Substitutions in a nanobody against an archaeal UPF0033 protein

A tryptophan sits on one helix of the target, an archaeal UPF0033 domain-containing protein, with acidic side chains to one side and hydrophobic ones to the other.

Target sequence: MRADIVVDARYKSCPGPLIMLFETVKGATSRAFIELLATDPDAVSDVKEWVEAVGHEFLRVDVESDVYAIYVKIR

Starting nanobody: QLQLVESGGGLVQAGGSLRLSCTASGSSRQMGWFRQGPGKEREFVAVIFIKDGYTYYVDSVKGRFTISRDNAKNTLYLQMNSLKSEDTAVYYCAAGVSVNGEPAVYWGKGTRVTVSS

Here is the predicted structure of the unmutated complex.
Amino acid sequence: MRADIVVDARYKSCPGPLIMLFETVKGATSRAFIELLATDPDAVSDVKEWVEAVGHEFLRVDVESDVYAIYVKIR
Amino acid sequence: QLQLVESGGGLVQAGGSLRLSCTASGSSRQMGWFRQGPGKEREFVAVIFIKDGYTYYVDSVKGRFTISRDNAKNTLYLQMNSLKSEDTAVYYCAAGVSVNGEPAVYWGKGTRVTVSS
């Protein structure tokens, strides 16, 4: 899956990955497609809960070699 | 389970101010405010990340609302200034926690804010 923006939050503990995503969202254009890379499994649930709560779209998560690729679309 | 008790809602004229409070019974990773206006879905207002102090706001309240937390009192605040009629809503406190290794969000019962013109 190809993203407009890739955010590399691997090896960061929560809440680091979610904060990095929010900083990216501040600068992103409407409908931007973001891939967030994380190794902390708590980041998946944090992102799903708070991204949807903020009003953006959680698309899915893929797991490869203990890396979570989390996909979000900006509204 | 985490308990959240909101207070501070009420009736205020447009241009006025209110401060909402939310006392939590335990620790959390992030806390936030959401609101549900008449005939609308619940929408995000603001969040604060406890560890880093990072704050994030929906665009419609930037510059008017300030989220903050008193760590000693385990209390979340929302200072609402320059209130507009469109800010009329039930405001909910929310907190993100980990329960048995699984993330969870707990919600308060809400406090009503009415902004009259």

All structures and changes in binding here are computed, not measured in the lab. Numbering runs sequentially along each chain and follows no antibody scheme.

Initially, binder Gln30, Phe34 and Val47 surround that tryptophan, Trp50. Binder Arg29 pairs with target Asp42 and Asp46, while binder Phe49, Tyr54 and Tyr56 cover the patch around target Ile19 and Phe22. Each design is made from, and compared with, the best so far, called the reference.

With Y54L and A104T, the predicted association deteriorates. Binder Tyr54, in the second binding loop (CDR2), lies against target Ile19 and Phe22 and hydrogen-bonds to Glu23, which leucine cannot do. Binder Ala104 only grazes target Glu49. The variant has no reliable placement, and neither substitution can be blamed alone.

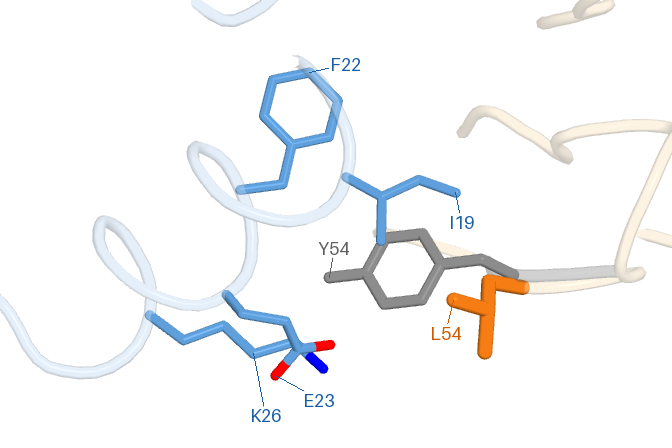
Y54L on the earlier pose, with the old side chain gray, the new one orange, and target Ile19, Phe22 and Glu23 blue. Throughout, dashed lines are the polar contacts of just the one model drawn; a bond that most other predictions lack is treated as absent in the text.

The effect of M31V with G101Y is reduced predicted engagement. In the reference, binder Met31 brushes target Trp50 and binder Gly101, in CDR3, makes no lasting contact. The variant's position is uncertain, and the contacts do not explain the loss.

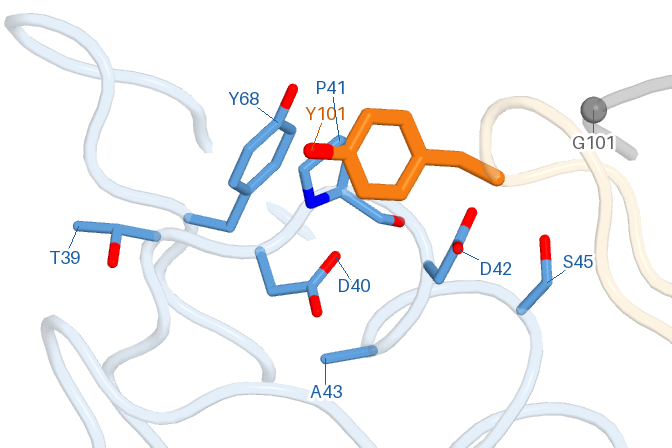
G101Y on the earlier pose, near target Pro41, Asp42 and Ser45.

The Y54R variant is predicted to bind more weakly. Arginine could in principle pair with target Glu23, but no dependable pose emerges. The tyrosine ring probably suits target Ile19 and Phe22 better than a flexible, charged chain does.

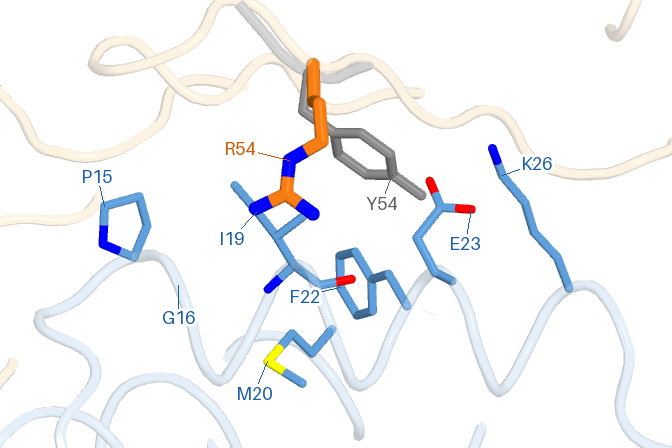
Y54R on the earlier pose, near target Ile19, Phe22 and Glu23.

With Y54I, the modelled association weakens. Isoleucine is hydrophobic but lacks both the ring and the hydroxyl that reaches target Glu23, and the binder's placement becomes uncertain. Hydrophobicity alone seems insufficient here.

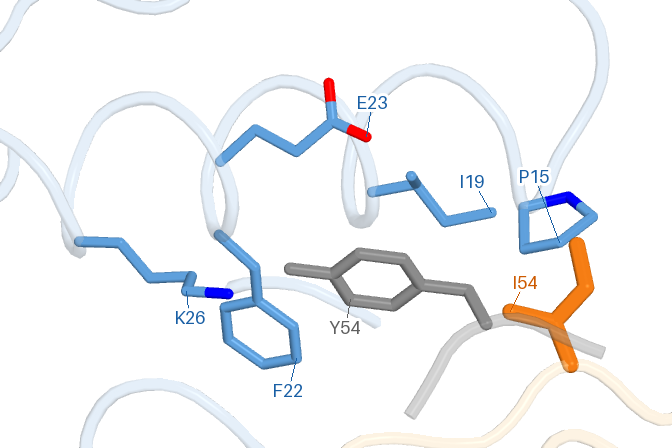
Y54I with target Ile19, Phe22 and Glu23.

Together, V47L and S98T improve predicted engagement, and both enter the reference. Binder Leu47, at the base of CDR2, keeps valine's contact with target Trp50, while binder Thr98 now brushes target Glu49. Binder Phe34, Tyr54 and Tyr56 gain packing on target Val54, Pro15 and Ile19 respectively, although other contacts go, including Tyr54's hydrogen bond. The interface may be settling more snugly, but the credit cannot be divided.

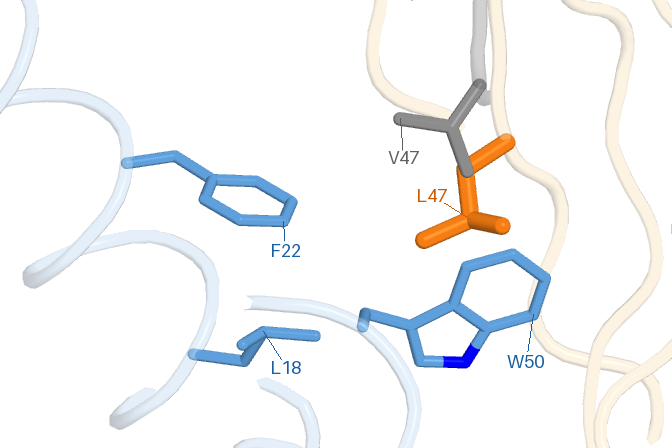
V47L with target Leu18, Phe22 and Trp50.

The Y56Q variant is expected to bind far more weakly. Binder Tyr56 rests on target Ile19, Phe22 and Glu23 and hydrogen-bonds to Glu23 and Lys26. Glutamine can also form hydrogen bonds, yet yields no trustworthy pose, suggesting that the aromatic surface matters.

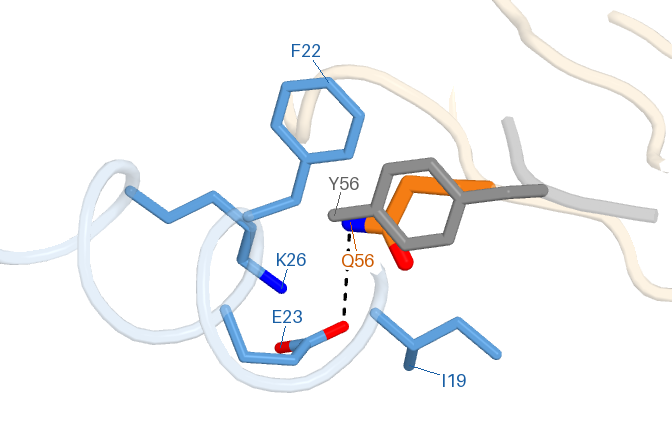
Y56Q with target Ile19, Phe22, Glu23 and Lys26.

With D52P and P103G, the predicted association seems to hold, and the reference stays unchanged. Binder position 52 is marginal to the interface before and after. Glycine gives up most of binder Pro103's packing on target Ser45, Lys48 and Glu49, perhaps offset by new contacts such as binder Leu47 against target Phe22.

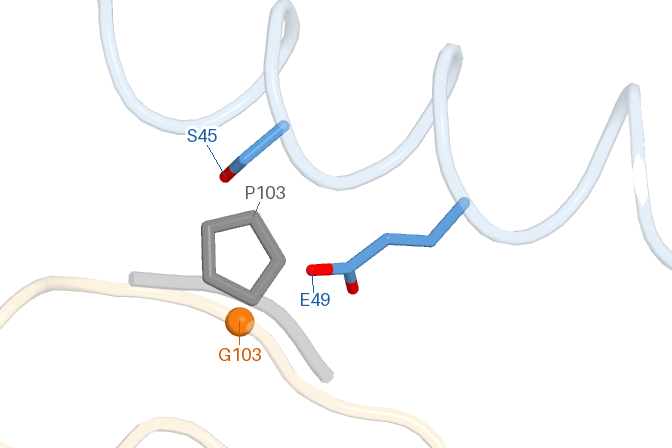
P103G with target Ser45 and Glu49, the old binder laid onto the new pose.

Combining F49I and G96K reduces predicted engagement. Binder Phe49 covers target Pro15 and Leu18, and binder Gly96 skims target Glu49 and Trp50. The variant cannot be placed reliably; losing the ring, crowding by lysine, or both could be responsible.

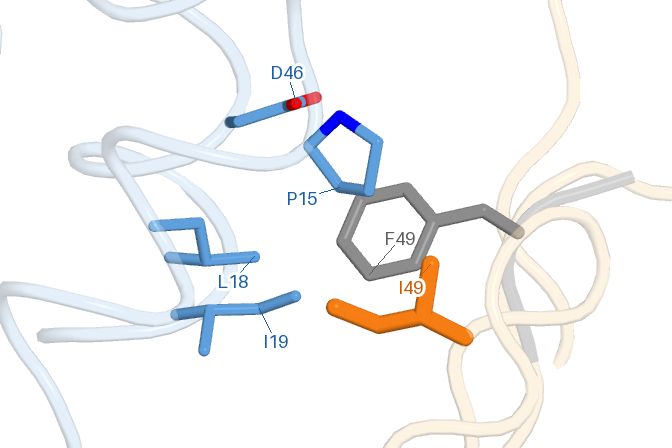
F49I with target Pro15, Leu18 and Ile19.

The V97A variant is predicted to bind more tightly and becomes the reference. Where valine hardly meets target Glu49, binder Ala97 hydrogen-bonds to it through the backbone. Binder Arg29 also gains a salt bridge and a hydrogen bond to target Asp42. A smaller side chain plausibly lets the CDR3 main chain approach the helix.

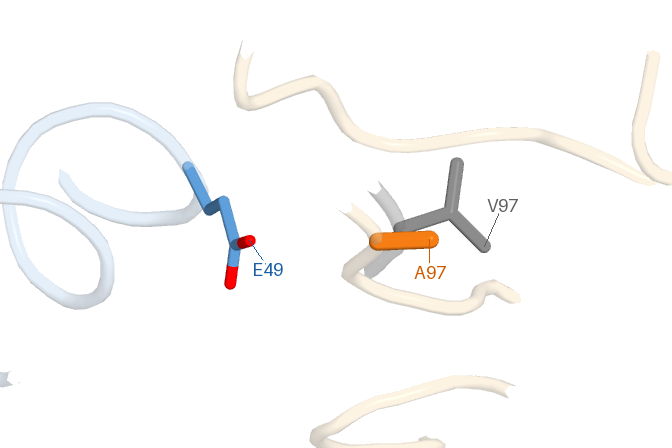
V97A with target Glu49.

With F49N, the computed association deteriorates sharply. Binder Phe49 lies against target Pro15, Leu18 and Ile19, whereas asparagine only just reaches Pro15. Binder Arg29 also loses its bonds to target Asp42. A small polar amide appears to be a poor cover for this hydrophobic patch.

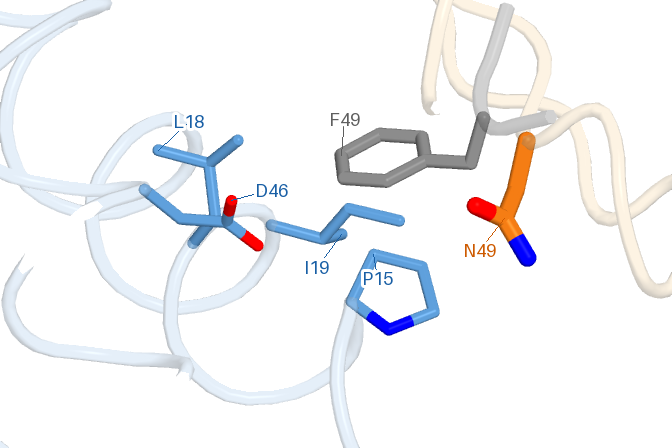
F49N with target Pro15, Leu18 and Ile19.

The effect of Q30Y is lower predicted engagement. Binder Gln30, in CDR1, hydrogen-bonds to target Asp46 and Trp50. With tyrosine, the binder adopts a different pose, setting the new ring against target Phe33, Glu35 and Tyr71. It may be too bulky for the original site.

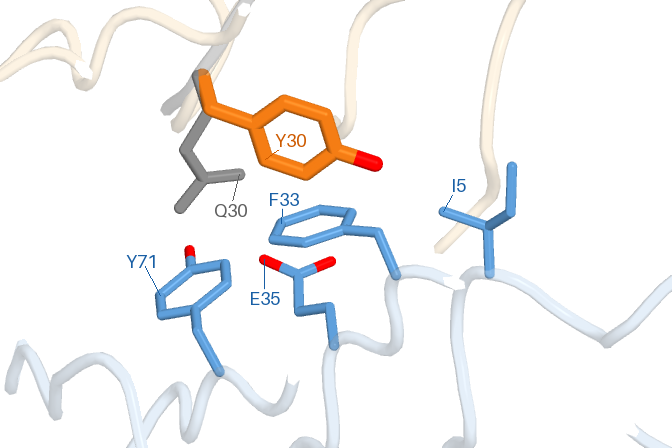
Q30Y with target Phe33, Glu35 and Tyr71, the old binder laid onto the new pose.

The P103T variant is expected to bind more weakly. Proline's packing on target Ser45, Lys48 and Glu49 dwindles to light contact, and binder Arg29 loses its bonds to target Asp42, despite gains around target Phe22. Since glycine is tolerated here alongside D52P, the cost may come from how threonine shifts the binder more than from losing proline.

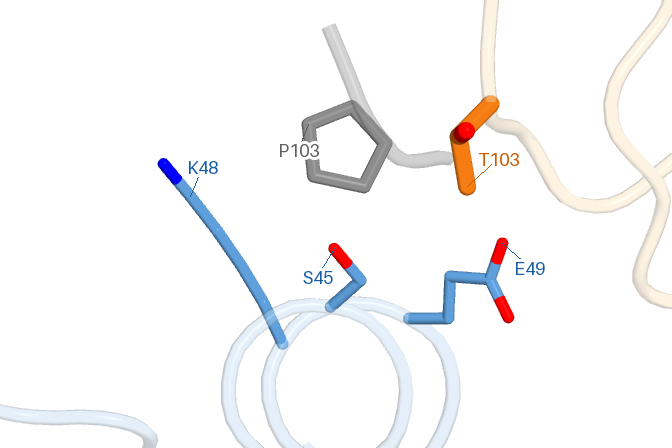
P103T with target Ser45, Lys48 and Glu49.

With F49D and Y54P, the predicted association worsens greatly. Both binder rings contact target Pro15 and Ile19, and without them no credible pose appears. Aspartate brings charge to a nonpolar surface and proline may distort CDR2, so either could contribute.

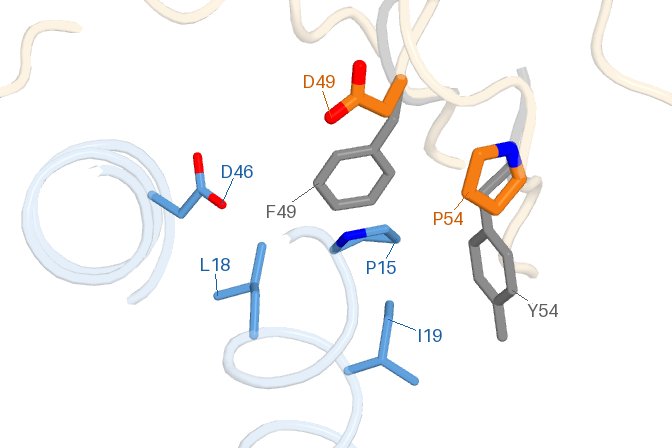
F49D and Y54P on the earlier pose, near target Pro15, Leu18 and Ile19.

The effect of Q30S is a large improvement in predicted engagement, and it joins the reference. Serine keeps glutamine's hydrogen bond and packing with target Trp50 but drops the bond to Asp46. Binder Thr98 gains a hydrogen bond to target Glu49, while binder Arg29 loses its salt bridge to target Asp42. The shorter side chain may let the loops sit closer, though the contacts alone hardly explain so large a gain.

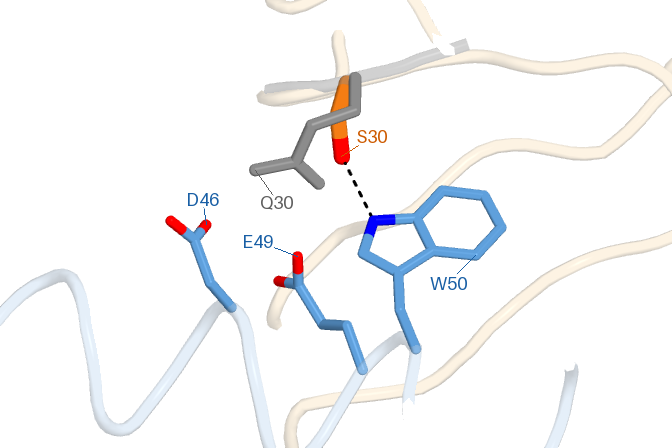
Q30S with target Asp46, Glu49 and Trp50.

The variant with G32R and F49D is predicted to bind far more weakly. Binder Gly32 lies just within reach of target Trp50, where arginine may not fit, and aspartate again replaces the ring covering target Pro15 and Leu18. The pose is unresolved, and the two effects cannot be separated.

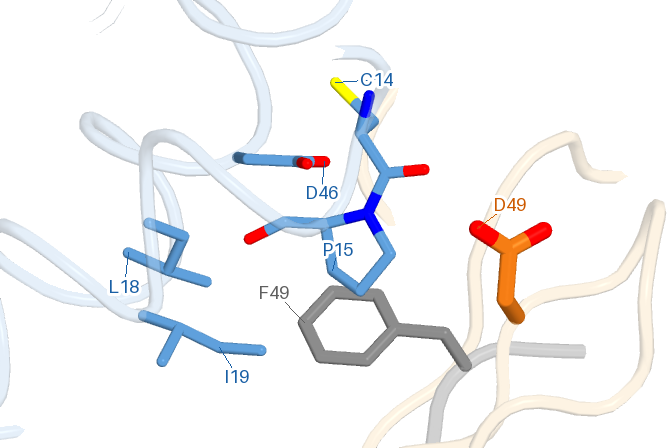
F49D with target Pro15, Leu18 and Ile19.

With S30E and G96L, the modelled association deteriorates severely. Binder Glu30 keeps serine's contacts with target Trp50 but brings a negative charge close to target Asp46. Binder Leu96 presses on target Glu49 and Trp50, which glycine only skims, and Glu49 loses its bonds to binder Arg29, Ala97 and Thr98. Repulsion, crowding or both probably outweigh the salt bridges gained elsewhere.

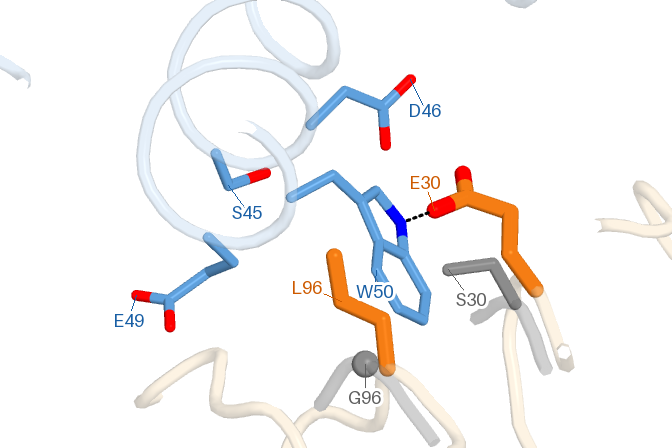
S30E and G96L with target Asp46, Glu49 and Trp50.

The best design overall carries Q30S, V47L, V97A and S98T. It is predicted to bind far better than the starting nanobody, with a confidently modelled interface.

Final sequence: QLQLVESGGGLVQAGGSLRLSCTASGSSRSMGWFRQGPGKEREFVALIFIKDGYTYYVDSVKGRFTISRDNAKNTLYLQMNSLKSEDTAVYYCAAGATVNGEPAVYWGKGTRVTVSS

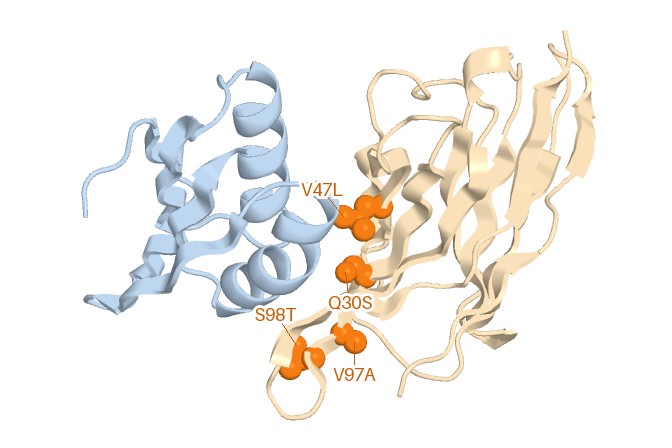
The final complex, with the target pale blue, the binder pale orange and the substituted side chains as orange spheres.

The predictions favor a binder that encloses target Trp50 with hydrophobic side chains (Phe34, Leu47, Ala94 and Val105) and a small hydrogen-bonding residue at position 30. They favor aromatic rings at binder positions 49, 54 and 56, over target Pro15, Leu18, Ile19 and Phe22. Target Glu49 is best met by the binder's Thr98, the backbone of a small residue at 97, and Arg29, which also pairs with target Asp46. Binder Pro103 packs alongside, and binder Asp59 pairs with target Lys26.

The predictions disfavor replacing those three rings, or putting tyrosine at binder position 30 or threonine at 103. More tentatively, because the evidence comes from paired substitutions, they argue against a negative charge beside target Asp46 and bulky side chains in place of binder Gly32 and Gly96.